The target was the bacterial LPS export ABC transporter periplasmic protein LptC.

Target sequence: MRRRRKARWLLGVLAVAVALAACDRKEEQDAAVRDPAIPDETVTDFATQESDSGRVQWTLRAPHANRFNARNVFVMDDPRIEFYDKLGNLQTTLTADKGEYLLDSHDMLAYGNVVAVSFKGEVLETDSLRYLNEADMIVSDSFVKLTRGRDVVTGIGLECDHTLDSVVIKKDVHAVVREEDGKFNQ

Starting minibinder sequence: MIEIEQYLEDDKLVVRFRDDDGEIEVLDPEKSDSDEERVVEFRRDGVVFTVTLSPDEVTFSITFE

This is the structural model for those sequences.
């Protein structure tokens, strides 16, 4: 039996084990020093849309967006959302200072000077809201102000769809409605 | 001008309607004959206000027609 063959096998096994340990330590060390505030992708002129049966339901645009893979989200500056009806007409435009696009649900968050304007001239103002894409539902837990012409409604908490045609306000409701005829029917 | 507000009176939520002459109507959920949900509509010139009252909750819906 050749003693050289046994010695080569022992040295080879030792070298492989050391290489595997070094790779594992380096990979763990690199993960431990990664700054979670550093985005995985930065996009200029971010744009995406949701379509159903070849018809655009909404578009989302922002001048700057950062992708964070761990949260599966785009975080963006100055988002602009445009909602469309089934005929392709623009119904509502929503803007904010900051936003998030959730890639799992296609939900959108908007915060800071949130303004939504319908084509009929309804204006919704709030500090923050969420668009729940599957439900086509706008939700806010913040103070909201809804205006149309001289009519003003305020409160805390809101639910509606993207059209702003029918709005539910949860509490602390105050409304001022100007009537040119001066009568109301129950 | 019509003013509509939700407020506390004697530790209960009520909805008050006022015009330029004063109070028109007060909706009190505890003065209902039943525990079921009440719905009161108030309409003017292309705006519908719907107040939904139950013992636990008062909500306000606005529809622009």
């Amino acid at each position: 039996m050749r003693r050289r063959r046994k010695a080569r096998w022992l040295l080879g096994v030792l070298a492989v084990a050391v290489a595997l340990a070094a790779c594992d330590r380096k990979e763990e060390q690199d993960a431990a020093v990664r700054d979670p505030a550093i985005p995985d992708e930065t996009v200029t002129d971010f744009a995406t849309q949701e379509s159903d049966s070849g018809r655009v339901q909404w578009t989302l645009r922002a001048p700057h967006a950062n992708r964070f893979n761990a949260r599966n989200v785009f975080v963006m500056d100055d988002p602009r959302i445009e909602f469309y009806d089934k005929l392709g007409n623009l119904q509502t435009t929503l803007t904010a200072d900051k936003g998030e696009y959730l890639l799992d649900s296609h939900d959108m968050l908007a915060y800071g000077n949130v303004v939504a304007v319908s084509f009929k001239g309804e204006v919704l103002e709030t500090d923050s809201l969420r668009y729940l894409n599957e439900a086509d539902m706008i939700v806010s837990d913040s103070f909201v102000k809804l205006t149309r012409g001289r009519d003003v409604v305020t409160g805390i908490g809101l639910e509606c769809d993207h059209t702003l045609d029918s709005v539910v306000i949860k509490k602390d409701v105050h409304a001022v409605v100007r009537e040119e005829d001066g009568k109301f029917n129950q | 001008m019509i003013e509509i507000e939700q407020y506390l009176e004697d530790d209960k939520l009520v909805v008050r309607f006022r015009d330029d002459d004063g109070e028109i109507e007060v909706l009190d959920p505890e003065k209902s004959d039943s525990d079921e949900e009440r719905v009161v509509e108030f309409r003017r010139d292309g705006v519908v206000f719907t107040v939904t009252l139950s013992p636990d909750e008062v909500t306000f819906s606005i529809t622009f027609e």

Every structure and binding effect described here was predicted by computation, not measured.

When Phe42Tyr/Phe60Gly/Ile62Val was applied to the starting binder, predicted binding went down. Binder Phe60 and Ile62, on strand 6, had made backbone hydrogen bonds with target Ile169 and Val167. The Phe60 ring had rested on target Val173, and Ile62 on target Val153 and Ile169, while binder Phe42 had no stable contact. The candidate could not be placed reliably on the target. Removing a ring and shortening its neighbor probably left this hydrophobic patch poorly covered, although no swap was tested alone. The starting design remained the running best.

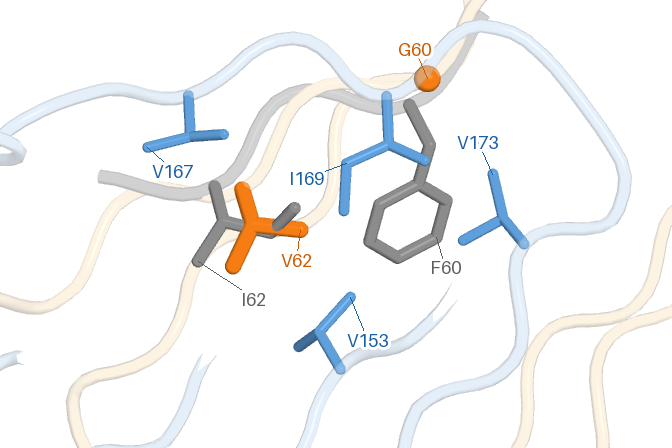
Ile62Val and Phe60Gly near target Val153, Val167, Ile169 and Val173, with old side chains gray, new ones orange and target residues blue. In every panel, a dashed line is a polar contact in that particular model; the text goes by what most predictions agree on, which may be fewer bonds.

The Thr59Pro candidate showed reduced predicted binding and was dropped. Binder Thr59 had only grazed target Val168 and Ile169, yet with proline there the binder had no dependable position. Proline lacks an amide hydrogen and restricts the backbone, so it may have distorted strand 6 just where that strand paired with the target.

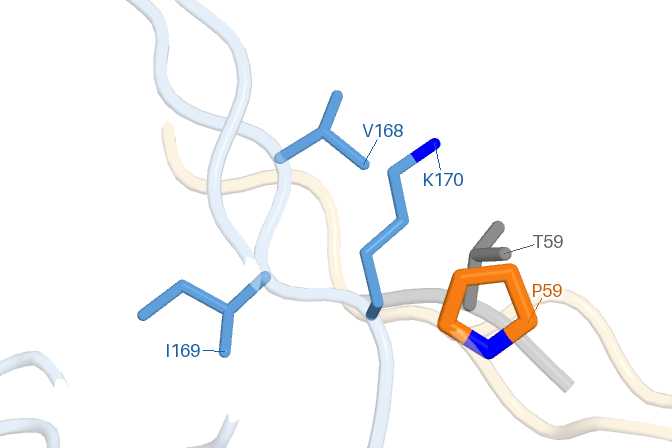
Thr59Pro beside target Val168, Ile169 and Lys170.

As a result of Ile4Val/Gln6Met/Ser61Lys, predicted affinity was gained, and this candidate became the running best. On binder strand 1, Val4 kept the backbone hydrogen bond with target Ala175. Binder Gln6 had touched target Lys171 and hydrogen bonded to the backbone of Asp172 and Val173. Met6 gave up those side-chain contacts and lay against target Val173, keeping the backbone pairing with it. On strand 6, Lys61 rested against target Val168, which serine had only brushed. Elsewhere, binder Val47 met target Val177, binder Arg44 drew back from target Val177 and Glu179, and binder Asp45 came near the like charge of that glutamate. Better nonpolar coverage of the target's valines could explain the gain, but no single swap could be credited.

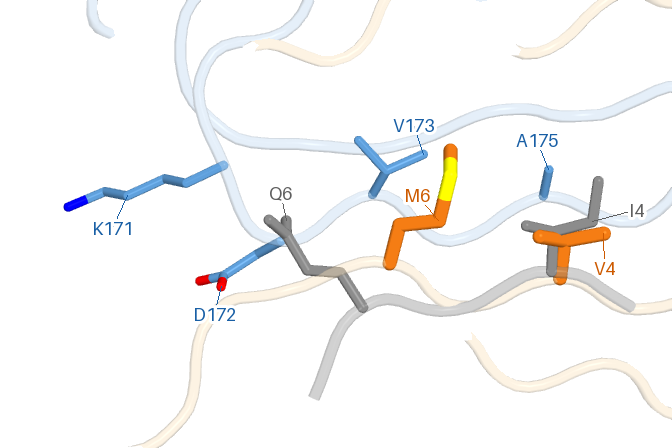
Gln6Met and Ile4Val alongside target Lys171, Asp172, Val173 and Ala175.

The outcome of Phe64Tyr was a loss of modelled binding, so phenylalanine stayed. Binder Phe64, at the end of strand 6, had nestled among target Glu122, Leu146 and Arg148 and made a backbone hydrogen bond with target Asp165. No convincing complex emerged with tyrosine. Since the swap added only a hydroxyl, the site may have lacked either room or a hydrogen-bonding partner for that group.

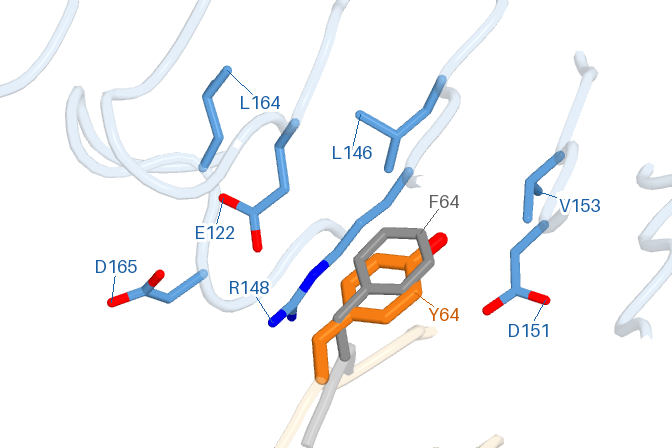
Phe64Tyr among target residues including Glu122, Leu146, Arg148 and Asp165.

Next to the running best, the Met1Tyr/Ile2Asp/Met6Ile candidate was predicted to bind worse, and it was set aside. Binder Met1 had lain against target Val176 and Arg178, Ile2 had paired with the backbone of target Val177, and Met6 had both paired with and covered target Val173. The new placement was too uncertain to read contacts from. A charge near the target's valines, a bulky terminal ring or branching at position 6 could each have been responsible.

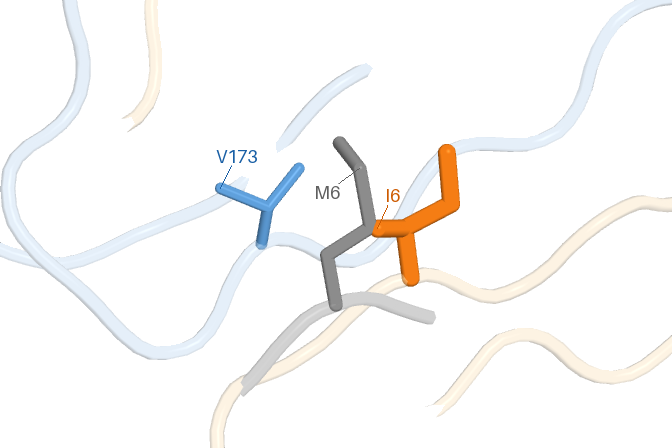
Met6Ile near target Val173, with the candidate laid onto the earlier design's pose.

Per the model, binding after Glu5Asp moved upward, and the swap was carried forward. Binder Glu5, on strand 1, had simply leaned on target His174, whereas Asp5 kept that contact and added a hydrogen bond. Being one methylene shorter apparently put the same negative charge in a better position to meet the imidazole ring. Binder Thr59 also settled against target Val168.

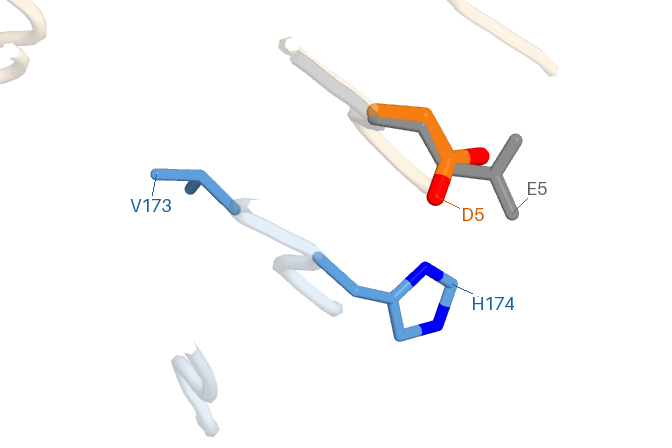
Glu5Asp next to target Val173 and His174.

When Glu3Lys was applied to the binder, predicted binding went down sharply, and the swap was rejected. Binder Glu3 had lain against target His174, on the same face of strand 1 as Asp5. With lysine, the model found no trustworthy arrangement of the two chains. Charge reversal was a plausible cause, since this stretch of the target carried Lys170, Lys171 and Arg178 as well as the histidine.

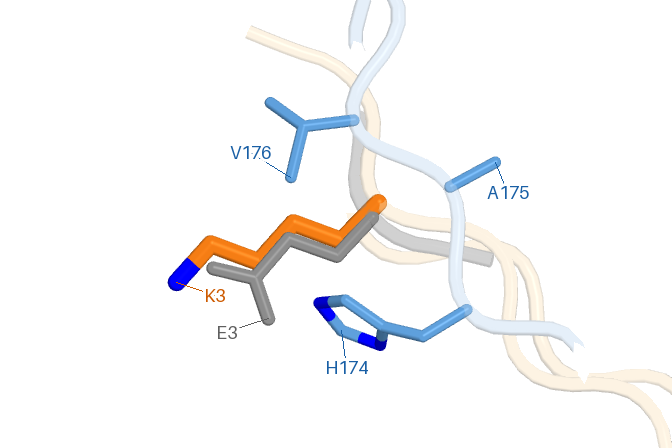
Glu3Lys opposite target His174, Ala175 and Val176.

The Arg44Val candidate showed greatly improved predicted binding and became the running best. Binder Arg44, on strand 4, had by then only skimmed target Val177, while Val44 sat against it. Valine favors strands and offers a compact nonpolar surface, so it probably suited this hydrophobic spot better than a long, flexible, charged side chain. Farther away, target Ser166 gained a contact with binder Lys61 and lost its hydrogen bond with binder Thr63.

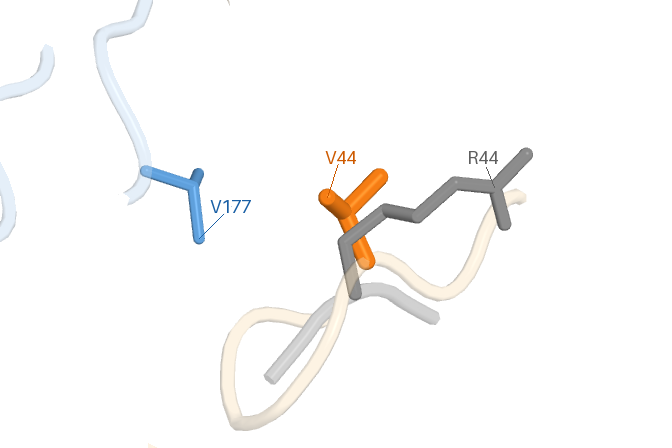
Arg44Val beside target Val177.

As a result of Glu3Gly/Phe64Met, computed affinity was lost, and neither swap was kept. Binder Gly3 gave up the contact with target His174 and only brushed Ala175. Binder Met64 retained target Leu146 and Arg148, lost Glu122, reached Asp151 and Val153, and made a backbone hydrogen bond to Arg148. These new contacts were not enough to rescue the candidate. Glycine may have loosened strand 1, or methionine may have filled the site less well than a rigid ring, and the two effects could not be separated.

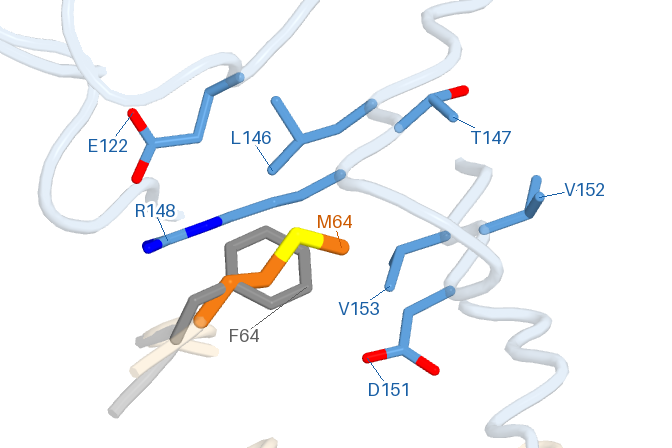
Phe64Met among target residues including Glu122, Leu146, Arg148, Asp151 and Val153.

The outcome of Ile2Thr/Phe60Tyr was a gain in predicted binding, and both swaps joined the running best. Binder Thr2 preserved the backbone pairing with target Val177. Binder Tyr60 kept its backbone hydrogen bond with target Ile169 and stayed against Lys170, Lys171 and Val173, though its side chain no longer rested on Ile169. Binder Thr63 also eased away from target Ser166. Both swaps added polarity while roughly preserving shape, which might suit partly exposed positions, but the contacts did not clearly explain the gain.

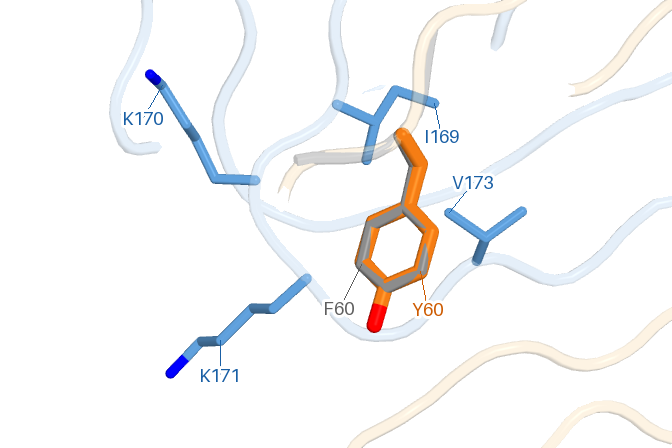
Phe60Tyr near target Ile169, Lys170, Lys171 and Val173.

Next to the running best, the Glu3Lys/Asp5Leu candidate was predicted to bind far worse, and it was discarded. Binder Lys3 left target His174 and made only glancing contact with Ala175 and Val176. Binder Leu5 still touched the histidine but could not hydrogen bond to it. Meanwhile, binder Asp45 met target Val177, and binder Ile62 lost a contact with target Leu146. The result fitted a preference for acidic partners around the histidine, although Glu3Lys alone had already been very costly, so the share due to leucine was unclear.

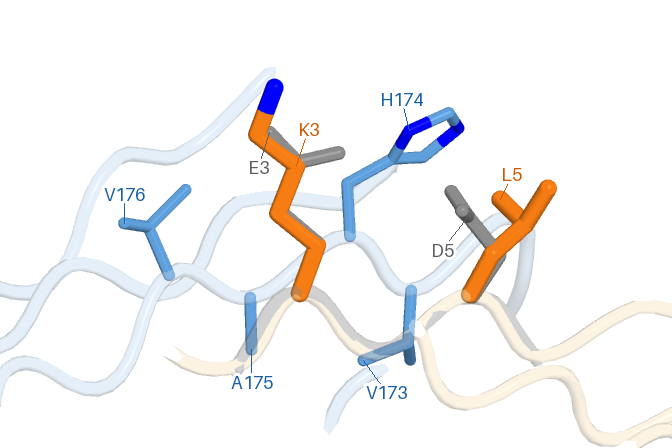
Asp5Leu and Glu3Lys along target Val173, His174, Ala175 and Val176.

Per the model, binding after Val47Ile moved neither up nor down to any real degree, so valine stayed. At this position on binder strand 5, both side chains touched target Asp151 and Val177. The extra carbon seemed to fit without finding a new partner, and a renewed contact between binder Thr63 and target Ser166 brought no evident benefit.

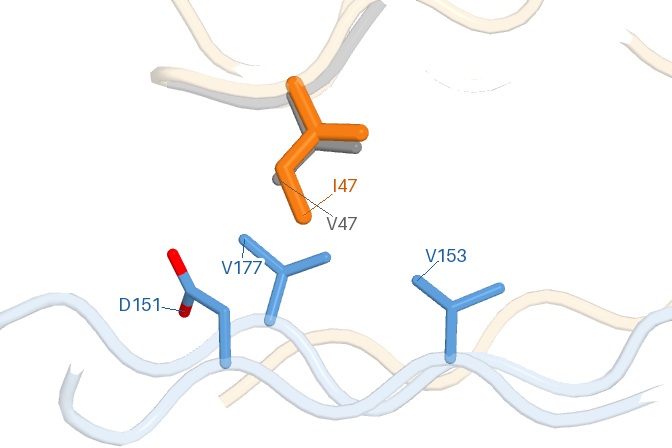
Val47Ile near target Asp151, Val153 and Val177.

When Thr63Ile was applied to the binder, predicted binding stayed about flat, and the swap was not adopted. On strand 6, Thr63 had been at the fringe of target Asp165 and Ser166. Ile63 made fuller contact with that serine, and binder Phe64 reached target Asp151 and Val153. A hydrophobic side chain probably had little to gain against a small polar residue.

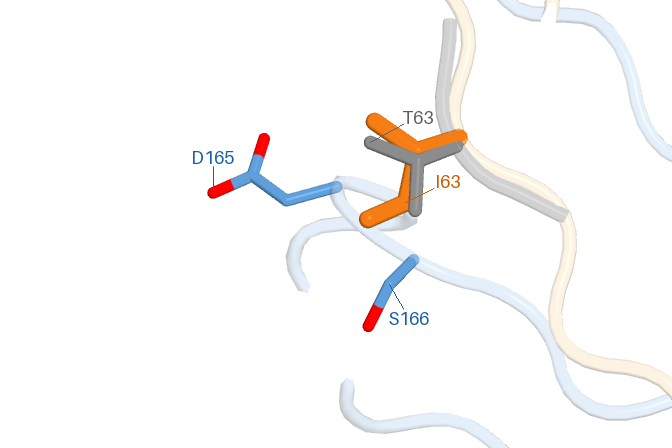
Thr63Ile beside target Asp165 and Ser166.

The Asp45Gly/Thr63Ile candidate showed essentially unchanged predicted binding, and the running best stood. Binder Asp45, in a loop, had lightly touched target Val177, Arg178 and Glu179, whereas Gly45 brushed only Val177. Binder Ile63 and Phe64 repeated the contacts seen with Thr63Ile alone. Because that swap had been neutral, the loop aspartate appeared to matter little, despite its nearness to a target glutamate.

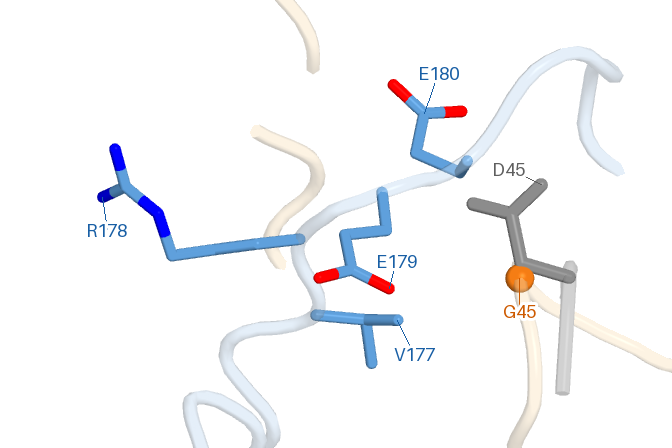
Asp45Gly near target Val177, Arg178, Glu179 and Glu180.

As a result of Met1Ser, modelled affinity was neither appreciably gained nor lost, and methionine was retained. Binder Met1 had rested on target Val176 and Arg178, while Ser1 kept only the arginine contact. Chain ends are often mobile, which may be why losing the valine contact cost so little.

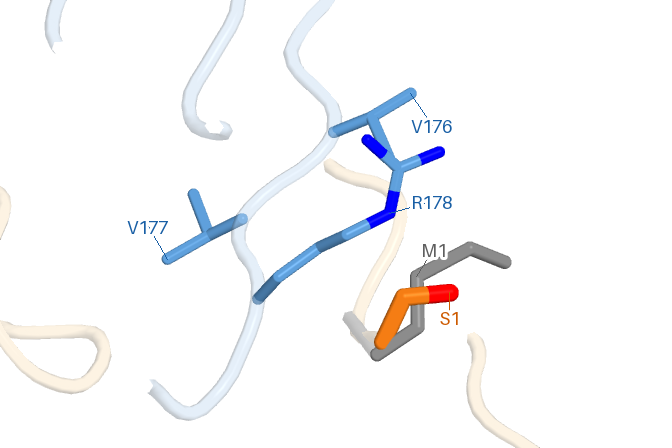
Met1Ser next to target Val176, Val177 and Arg178.

The outcome of Gly46Asn/Thr63Ile was no real change in predicted binding, and neither swap was carried forward. Binder loop position 46 made no lasting contact with the target as either glycine or asparagine. Binder Ile63 again met target Ser166, and binder Phe64 reached target Asp151. The asparagine presumably had no partner through which to contribute.

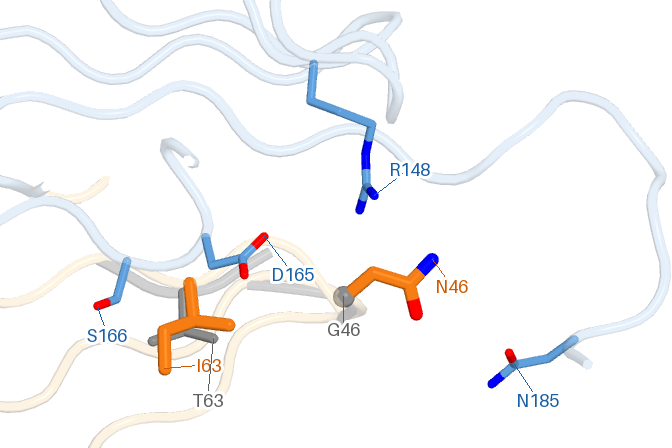
Thr63Ile and Gly46Asn with target Arg148, Asp165, Ser166 and Asn185.

Next to the running best, the Glu65Leu candidate was predicted to bind about equally well, so glutamate stayed. The binder's terminal residue made only marginal contact with target Arg148 in either form, although binder Phe64 picked up target Asp151. The glutamate had apparently supplied no important salt bridge, and leucine found no hydrophobic surface to cover.

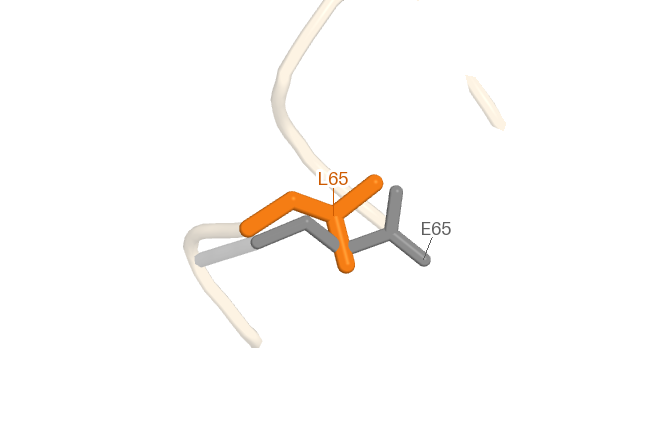
Glu65Leu, with no target residue close enough to be drawn.

The overall best design was the one reached with Ile2Thr/Phe60Tyr, which in full carried Ile2Thr/Ile4Val/Glu5Asp/Gln6Met/Arg44Val/Phe60Tyr/Ser61Lys. It was predicted to bind far better than the starting design, and its interface was modelled with confidence.

Final sequence: MTEVDMYLEDDKLVVRFRDDDGEIEVLDPEKSDSDEERVVEFRVDGVVFTVTLSPDEVTYKITFE

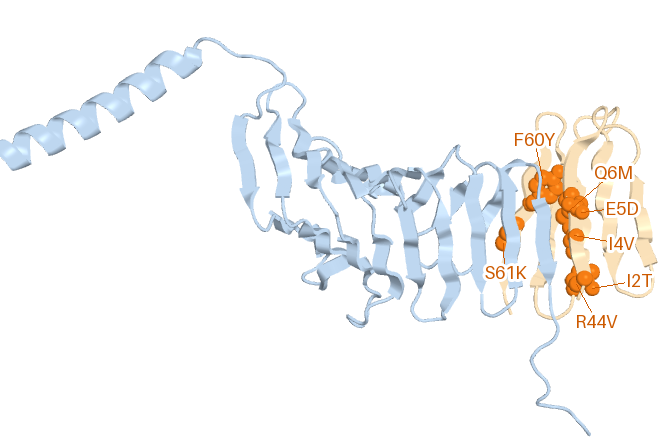
The whole final complex, with the target pale blue, the binder pale orange and the side chains that differ from the start as orange spheres.

Taken together, the predictions favored a binder that paired two of its strands with the backbone of LptC. Binder positions 2, 4 and 6 hydrogen bonded with target Val177, Ala175 and Val173, while positions 60 and 62 did so with target Ile169 and Val167. Around this framework they favored nonpolar side chains over the target's hydrophobic residues. The clearest case was a compact valine at binder position 44, which joined binder Val47 and Phe49 around target Val177. The best design also placed Met6 and the Tyr60 ring against target Val173, Lys61 along target Val168, and Ile62 on target Leu146, Val153 and Ile169, though these positions were only ever changed in combination. Phenylalanine was the favored residue at binder position 64, beside target Glu122, Leu146 and Arg148. Target His174 was best served by acidic neighbors, with glutamate at binder position 3 and the shorter aspartate at position 5.

The predictions argued most strongly against lysine at binder position 3, and also against proline at 59 and tyrosine at 64. Glycine within either pairing strand appeared only in losing combinations, as did the Met1Tyr/Ile2Asp/Met6Ile swaps. Serine at position 1 and the swaps tried at 45, 46, 47, 63 and 65 made little difference to predicted binding, even when they added contacts.